# Nanobody variants against a Colletotrichum 3CxxC-type domain protein

The target is a 3CxxC-type domain-containing protein from the Colletotrichum acutatum species complex.

Target sequence: MAKRNSFNRSTGKKTSFTFPLLHAKVANAVNDHVIVVWVSIKTTQEPNNTHPTSVVGKFTCDNDACPNKTWTSGNVALQIQGYPGGGYNAVVYNQQCRVCKRLGIFSLNEDTYVDRIAYRLKKWAGVAMERPVYEKKGTPPHKKELCEGCKKGRCRAGFGDLNLY

Starting nanobody, numbered sequentially along the chain: QVQLQESGGGLVQPGGSLRLSCAASGFTFGDYPMSWVRQAPGEGREWVSTITSSGGTTYYADSVEGRFTIARDNVKNTLYLLMDSLKSDDTAVYYCARTREYGGLFAILYWGQGTQVTVSS

Co-folded model of the target and the binder:
Amino acid sequence: MAKRNSFNRSTGKKTSFTFPLLHAKVANAVNDHVIVVWVSIKTTQEPNNTHPTSVVGKFTCDNDACPNKTWTSGNVALQIQGYPGGGYNAVVYNQQCRVCKRLGIFSLNEDTYVDRIAYRLKKWAGVAMERPVYEKKGTPPHKKELCEGCKKGRCRAGFGDLNLY
Amino acid sequence: QVQLQESGGGLVQPGGSLRLSCAASGFTFGDYPMSWVRQAPGEGREWVSTITSSGGTTYYADSVEGRFTIARDNVKNTLYLLMDSLKSDDTAVYYCARTREYGGLFAILYWGQGTQVTVSS
Repeated sequence: MAKRNSFNRSTGKKTSFTFPLLHAKVANAVNDHVIVVWVSIKTTQEPNNTHPTSVVGKFTCDNDACPNKTWTSGNVALQIQGYPGGGYNAVVYNQQCRVCKRLGIFSLNEDTYVDRIAYRLKKWAGVAMERPVYEKKGTPPHKKELCEGCKKGRCRAGFGDLNLY
Repeated sequence: QVQLQESGGGLVQPGGSLRLSCAASGFTFGDYPMSWVRQAPGEGREWVSTITSSGGTTYYADSVEGRFTIARDNVKNTLYLLMDSLKSDDTAVYYCARTREYGGLFAILYWGQGTQVTVSS
């Protein structure tokens, strides 16, 4: 029996997601430059840095009868938080279906998640870097009313700041 | 020139103890946070522990907390890792690293040469 390859697929109905199992990839991406540790989103520590940005992902509407079953977004809200001692976490926010207004079933683009977090962690640690140019794409404009991150003030897409990193 | 020389590794039985040392020279040791990082064969590097420049704050990976103790002697310019209750999963080359704190993160500036720790039954 073939193994399923959907381990990063989210369950529906959640407003946000975390991917602590991707920490090994994030740590490897900053490996020679920065010491980083995943911190539970339930921590009582106060973050000393925060950065809203975005990732790429695919959503499936949770309504079987939906005429607009899936959509891809290049502007999925990602909130990165830094903590003393080399700590970080990251929260990805769900989106609602444009037609049904139901929360999506989310499929993360892992490469963009790792790349955006690694870039931010290195920047916070003072590592000199060139800002990537190819991260912008022709996806539809971000719709704040459908974004769970914007509802919680964790998304910069609605403030005119389109820094994808 | 900056030098970091680890020592104290070796072969030990599960449940045993070791003390690693890292002799530092070529810089003002007390100005920098220091870390231990380990690498098992065929694996990426894994952060173990960090101590602030003064020694006032220590941090540990979940996998070693309660078993390992990081310490420094800023007079002798030496970093230590006291390892107790060793397990086979602790087998790795252990590196001393000089870091700099910025924004709550520890940027790695220099690596030591490494010392082998082998825990086998």

All structures and binding changes here come from a model's predictions for each variant, not from measurements.

## Tyr102Pro and Gly104Ile

In the binder's CDR3 loop, Tyr102 rests against target Trp124, Ala125 and Gly126, while Gly104 forms backbone hydrogen bonds with target Gly85 and Gly86. Predicted binding is weaker with proline and isoleucine in their places, and the variant has no reliable pose. Both residues restrict the backbone and could distort the loop, but their effects cannot be separated.

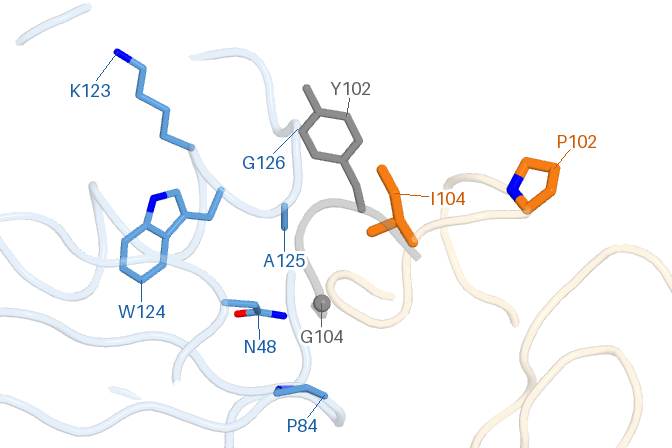
Gly104Ile and Tyr102Pro laid onto the parent pose, with old side chains gray, new ones orange and target residues, including Asn48, Pro84 and Trp124, blue. In every panel, a dashed line is a polar contact in that particular model; only those that persist from model to model count as bonds in the text.

## Tyr59Gln and Arg100Val

Binder Tyr59, in CDR2, lies against target Gly85, and Arg100, in CDR3, only grazes target Ala125 and Gly126. The calculation disfavors this pair of mutations. With the complex left uncertain, the cause could be the lost aromatic ring, the lost charged side chain, or both.

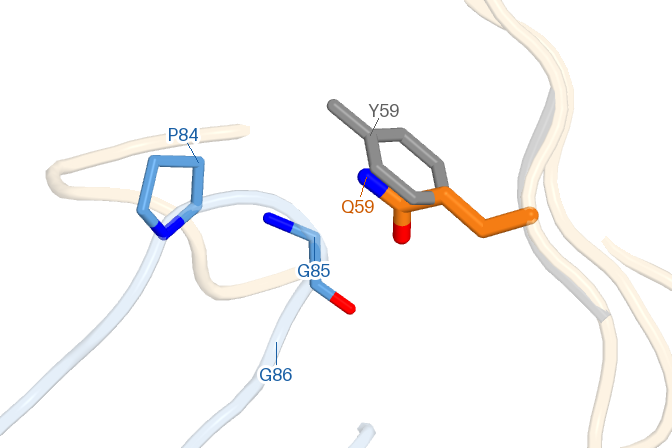
Tyr59Gln superimposed on the parent pose, beside target Pro84, Gly85 and Gly86.

## Tyr102Arg and Ala107Gly

This variant replaces the binder ring that meets target Trp124, Ala125 and Gly126, and trims Ala107, which has marginal contact with target His33, Val34 and Ala125. The result is a predicted loss, with no dependable placement of the binder. Glycine may loosen the loop, though neither mutation can be blamed individually.

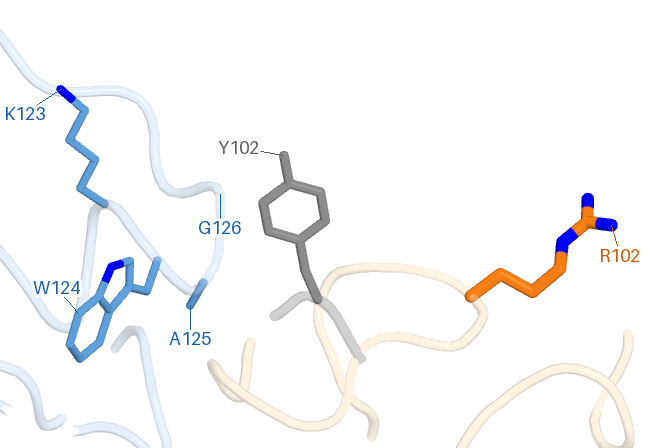
Tyr102Arg overlaid on the parent pose, near target Lys123 through Gly126.

## Gly104Asn

Here the only change is at binder Gly104, whose backbone pairs with target Gly85 and Gly86. Predicted binding is reduced. The new contacts are uncertain, but asparagine may be too large for a spot where the two backbones approach closely.

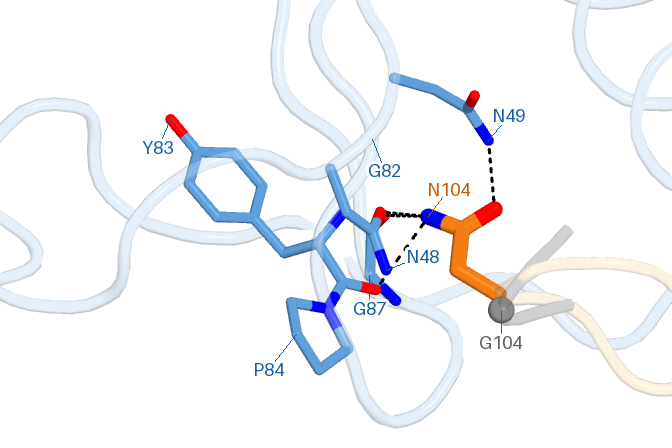
Gly104Asn with target Asn48, Asn49, Tyr83 and Pro84.

## Ile108Thr

Binder Ile108 makes a backbone hydrogen bond to target His33 and leans on His33 and Ile35. Threonine is predicted to impair binding, and no clear pose emerges. It keeps the branched shape but is smaller and more polar, which suggests that nonpolar contact matters here.

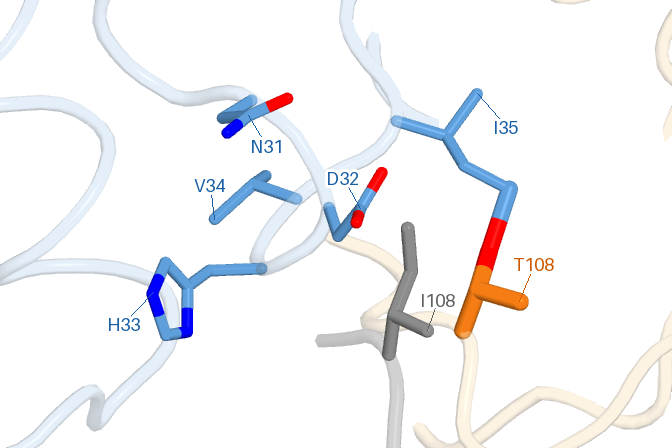
Ile108Thr alongside target Asn31 through Ile35.

## Phe106Ala

Binder Phe106 contacts target Ile35 and Gly85, and its backbone pairs with that of Ile35. Cutting it back to alanine weakens predicted binding and leaves the docking uncertain. Alanine can still form backbone hydrogen bonds, so the missing ring is the likelier cause.

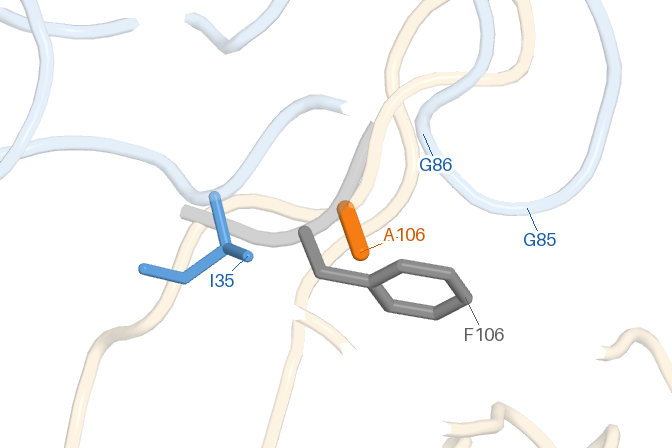
Phe106Ala next to target Ile35, Gly85 and Gly86.

## Leu105Phe

Binder Leu105 sits in a largely nonpolar pocket formed by target Val34, Gly86 and the helix residues Leu121, Trp124 and Ala125. Predicted binding is stronger with phenylalanine. The ring keeps those contacts and also reaches target Val36 and Gly87, so it probably fills the pocket more completely. This variant becomes the parent sequence.

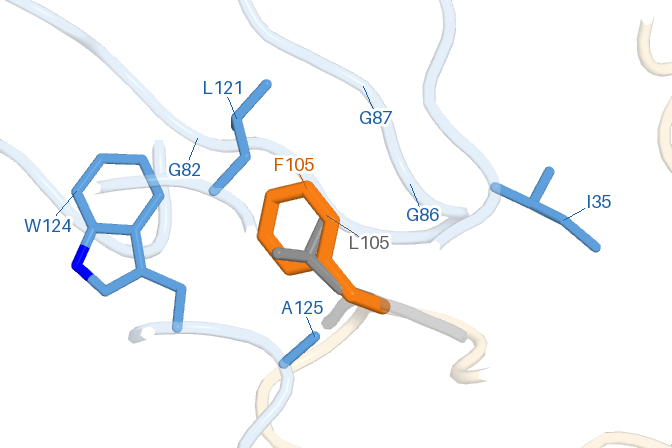
Leu105Phe among target Gly86, Gly87, Leu121, Trp124 and Ala125.

## Phe105His

Histidine replaces the new binder phenylalanine, which spans the pocket from target Val34 and Val36 to Leu121 and Trp124. A large predicted loss follows, and the model cannot settle on a pose. Histidine is also aromatic, but its polar nitrogens are probably costly to bury among these hydrophobic side chains. Phe105 stays.

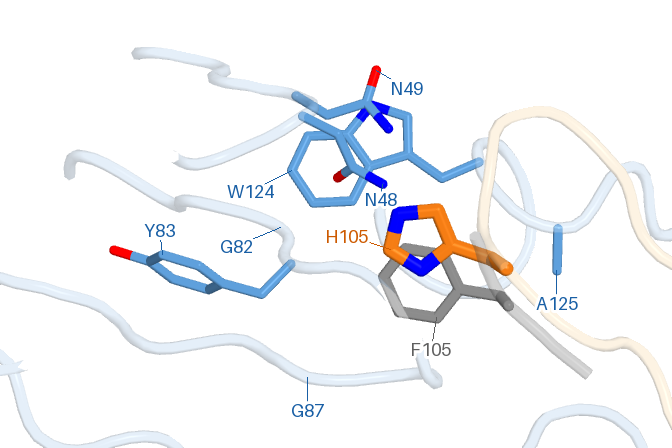
Phe105His with target Gly82, Gly87, Trp124 and Ala125.

## Tyr102Arg

In the parent sequence, binder Tyr102 touches target Ala125 and Gly126. Arginine, introduced alone this time, is favored by the calculation and is carried forward. It touches the same residues, so the contacts do not explain the gain. The earlier variant containing Tyr102Arg also had Ala107Gly and lacked Phe105, and either difference could account for the opposite outcome.

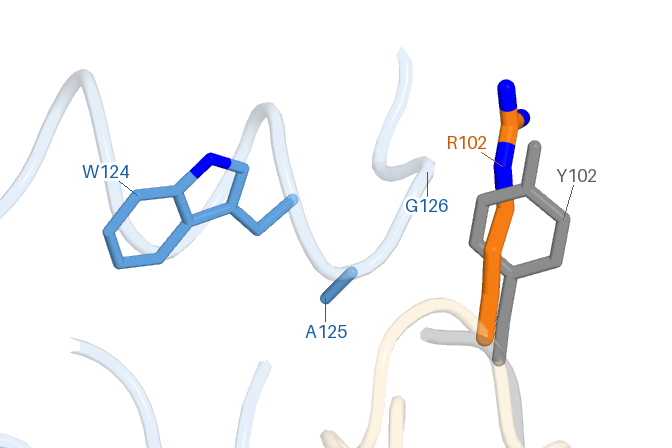
Tyr102Arg beside target Trp124, Ala125 and Gly126.

## Ile108Asn

Binder Ile108 now lies against target Asp32, His33 and Ile35, still with its backbone bond to His33. Asparagine sharply reduces predicted binding and gives no trustworthy pose. As with threonine, a polar side chain seems a poor substitute for hydrocarbon next to target Ile35.

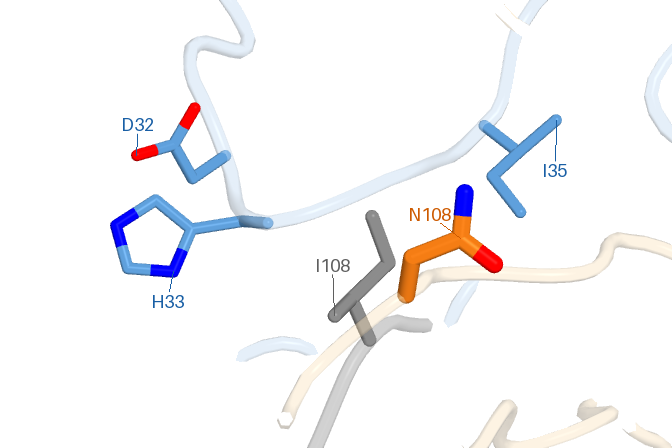
Ile108Asn placed on the parent pose, with target Asp32, His33 and Ile35.

## Phe105Leu

This mutation returns leucine to the pocket, where binder Phe105 contacts target Val34, Val36, Gly82, Gly86, Gly87, Leu121, Trp124 and Ala125. Predicted binding is weaker. Leucine fails to reach target Val36, Gly82 and Gly87, and the backbone bond between binder Gly104 and target Gly85 also disappears. The ring, which is retained, may therefore both fill the pocket and steady the adjacent backbone.

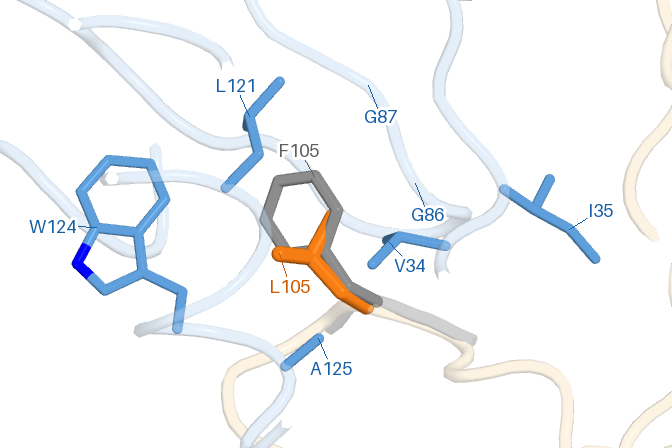
Phe105Leu surrounded by target Val34, Gly86, Gly87, Leu121 and Trp124.

## Thr50Val and Tyr59Ser

Both mutations are in the binder's CDR2, where Thr50 brushes target Ile35 and Tyr59 covers target Pro84 and Gly85. The calculation strongly disfavors the variant, and its placement is unreliable. Aromatic rings often sit well against proline and glycine, so losing Tyr59 is a plausible cause, but Thr50Val may also contribute.

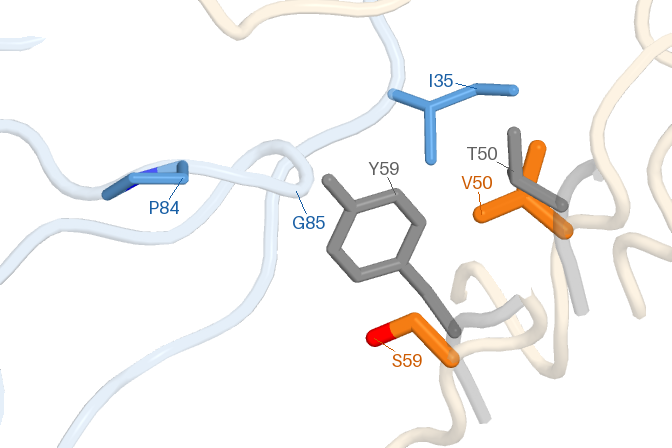
Tyr59Ser and Thr50Val with target Ile35, Pro84 and Gly85.

## Gly103Ser and Gly104Ser

These binder glycines hydrogen-bond through their backbones, Gly103 to target Asn49 and Gly104 to target Gly85 and Gly86. With serine at both positions, predicted binding is improved, and both enter the parent sequence.

Ser103 keeps the Asn49 bond, rests against target Trp124 and hydrogen-bonds to its backbone. Ser104 keeps the Gly86 bond, gives up the one to Gly85 and gains one to target Asn48. Small hydroxyl side chains appear to reach polar partners without crowding the site, and may also make the loop less floppy. This comparison credits only the pair.

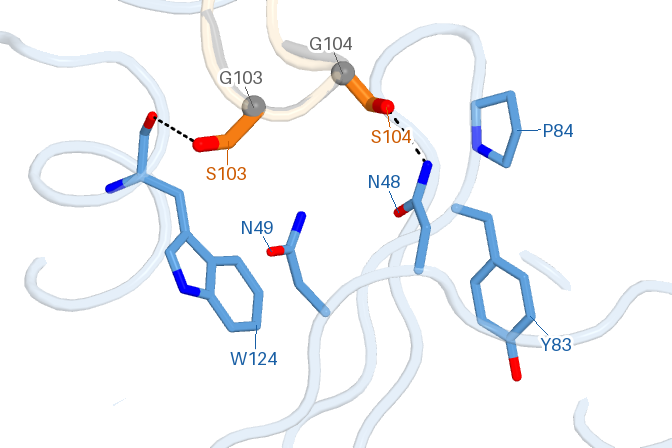
Gly103Ser and Gly104Ser near target Asn48, Asn49 and Trp124.

## Phe106Val

Valine takes the place of the binder ring lying across target Ile35 and Gly85. Predicted binding is much weaker, with no well-defined complex. Taken with the alanine variant, this suggests that nonpolar character is not enough and that the position needs the ring's reach or flat surface.

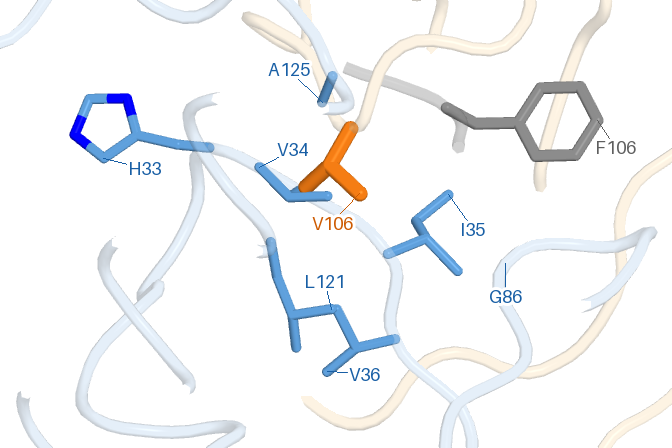
Phe106Val mapped onto the parent pose, with target His33 through Val36 and Gly86.

## Phe105Ile and Ala107Tyr

Binder Phe105 fills the pocket beside the target helix, while Ala107 lightly touches target His33, Val34, Ala125 and Val127. Together the mutations are predicted to impair binding severely. No reliable structure shows why: isoleucine may underfill the pocket, tyrosine may be too bulky for alanine's space, or both.

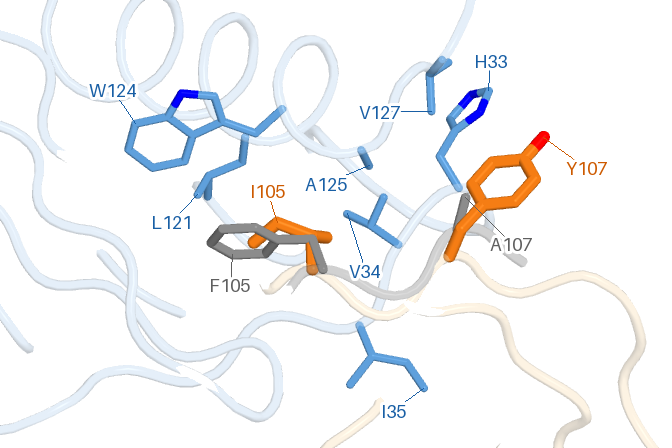
Phe105Ile and Ala107Tyr amid target His33, Val34, Leu121, Trp124 and Val127.

## Ser104Thr and Ile108Leu

Binder Ser104 hydrogen-bonds to target Asn48 and Gly86, and Ile108 contacts target His33 and Ile35. These chemically conservative mutations bring a large predicted loss and an unresolved pose. Threonine's extra methyl group could crowd the loop, or leucine's different branching could fit poorly against the target. The variant does not distinguish the two.

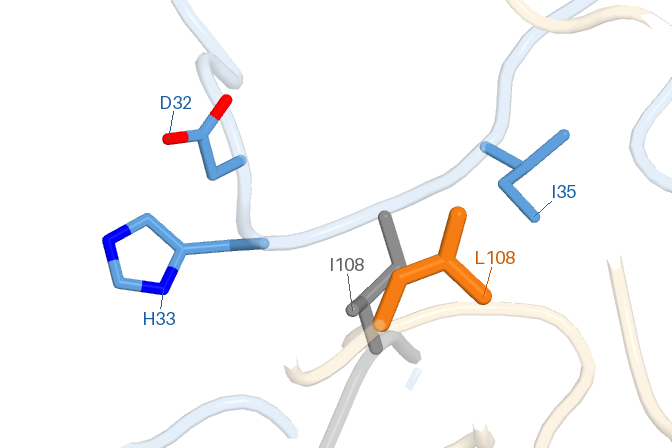
Ile108Leu laid over the parent pose, next to target Asp32, His33 and Ile35.

## Arg100Ser

In the current parent sequence, binder Arg100 hydrogen-bonds to the backbone of target Ala125 and Gly126. Serine greatly reduces predicted binding, and the binder's position becomes uncertain. Arginine suits the exposed carbonyl groups at the end of a helix, which serine is probably too short to reach.

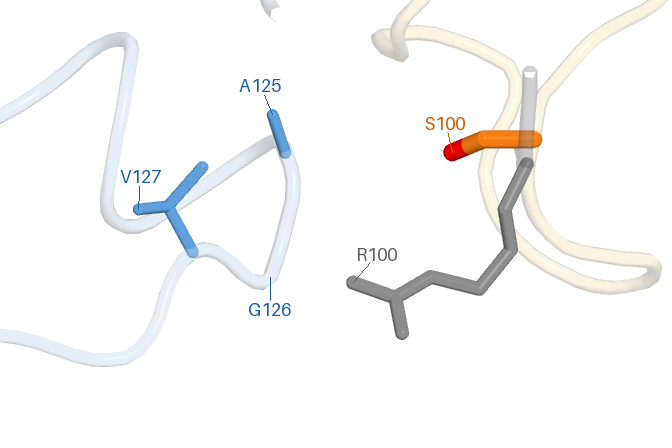
Arg100Ser with target Ala125, Gly126 and Val127.

## Ser103Gly

This mutation removes the side chain of binder Ser103, a residue that engages target Asn49 and Trp124, while leaving Ser104 in place. The calculation disfavors it. Glycine holds no steady contact with the target, which supports a contribution from Ser103 itself, probably by anchoring the loop against Trp124. The serine is kept.

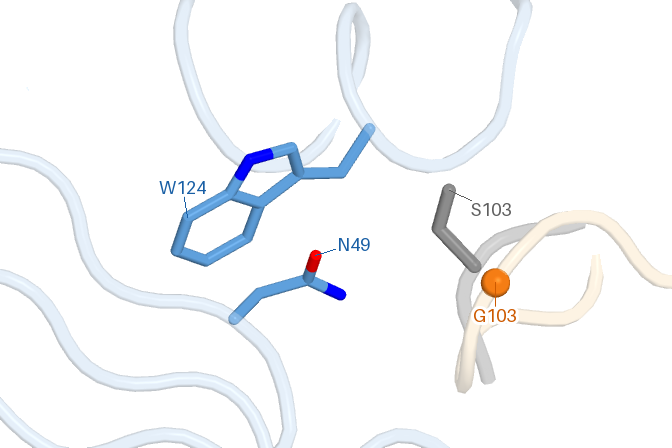
Ser103Gly beside target Asn49 and Trp124.

## Tyr102Arg, Gly103Ser, Gly104Ser and Leu105Phe together

The best design in the series carries these four CDR3 mutations. Its predicted binding is much stronger than that of the starting nanobody, and the interface is modelled with moderate confidence.

Final sequence: QVQLQESGGGLVQPGGSLRLSCAASGFTFGDYPMSWVRQAPGEGREWVSTITSSGGTTYYADSVEGRFTIARDNVKNTLYLLMDSLKSDDTAVYYCARTRERSSFFAILYWGQGTQVTVSS

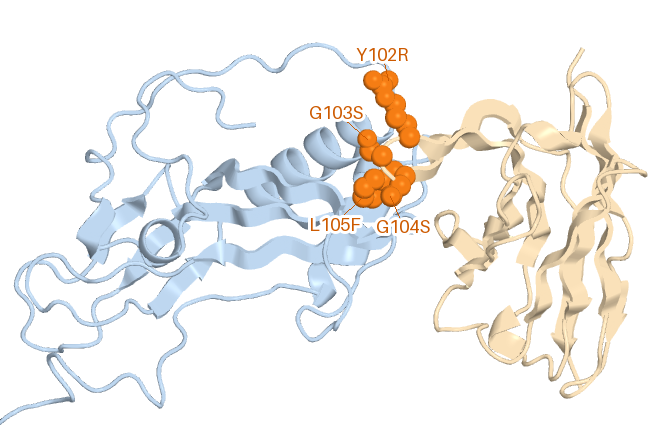
The whole final complex, with the target pale blue, the binder pale orange and side chains that differ from the start as orange spheres.

The predictions favor a binder with a hydrophobic CDR3 core: Phe105 in the pocket lined by target Val34, Leu121, Trp124 and Ala125, and Phe106 and Ile108 along target His33 to Ile35, where they also pair backbone to backbone. Around this core they favor polar residues. Arg100 reaches the backbone at the end of the target helix, and small serines at 103 and 104 bond to target Asn48, Asn49 and Trp124, although Ser104 is never assessed alone. Arginine is preferred to tyrosine at 102 when Phe105 and Ala107 are present.

Outside CDR3, binder Tyr59 covers target Pro84 and Gly85. The modelled framework adds a salt bridge from Arg45 to target Asp32, with Trp111 against the same aspartate and Trp47 against target Ile35 and Val37, but no variant tests these framework residues.

The predictions argue against a smaller or more polar residue at binder position 105, small aliphatic residues at 106, polar residues at 108, asparagine at 104, and shortening Arg100 or Ser103. Replacing Tyr59 or Ala107, or combining Thr104 with Leu108, also looks unfavorable, though that evidence comes only from paired mutations.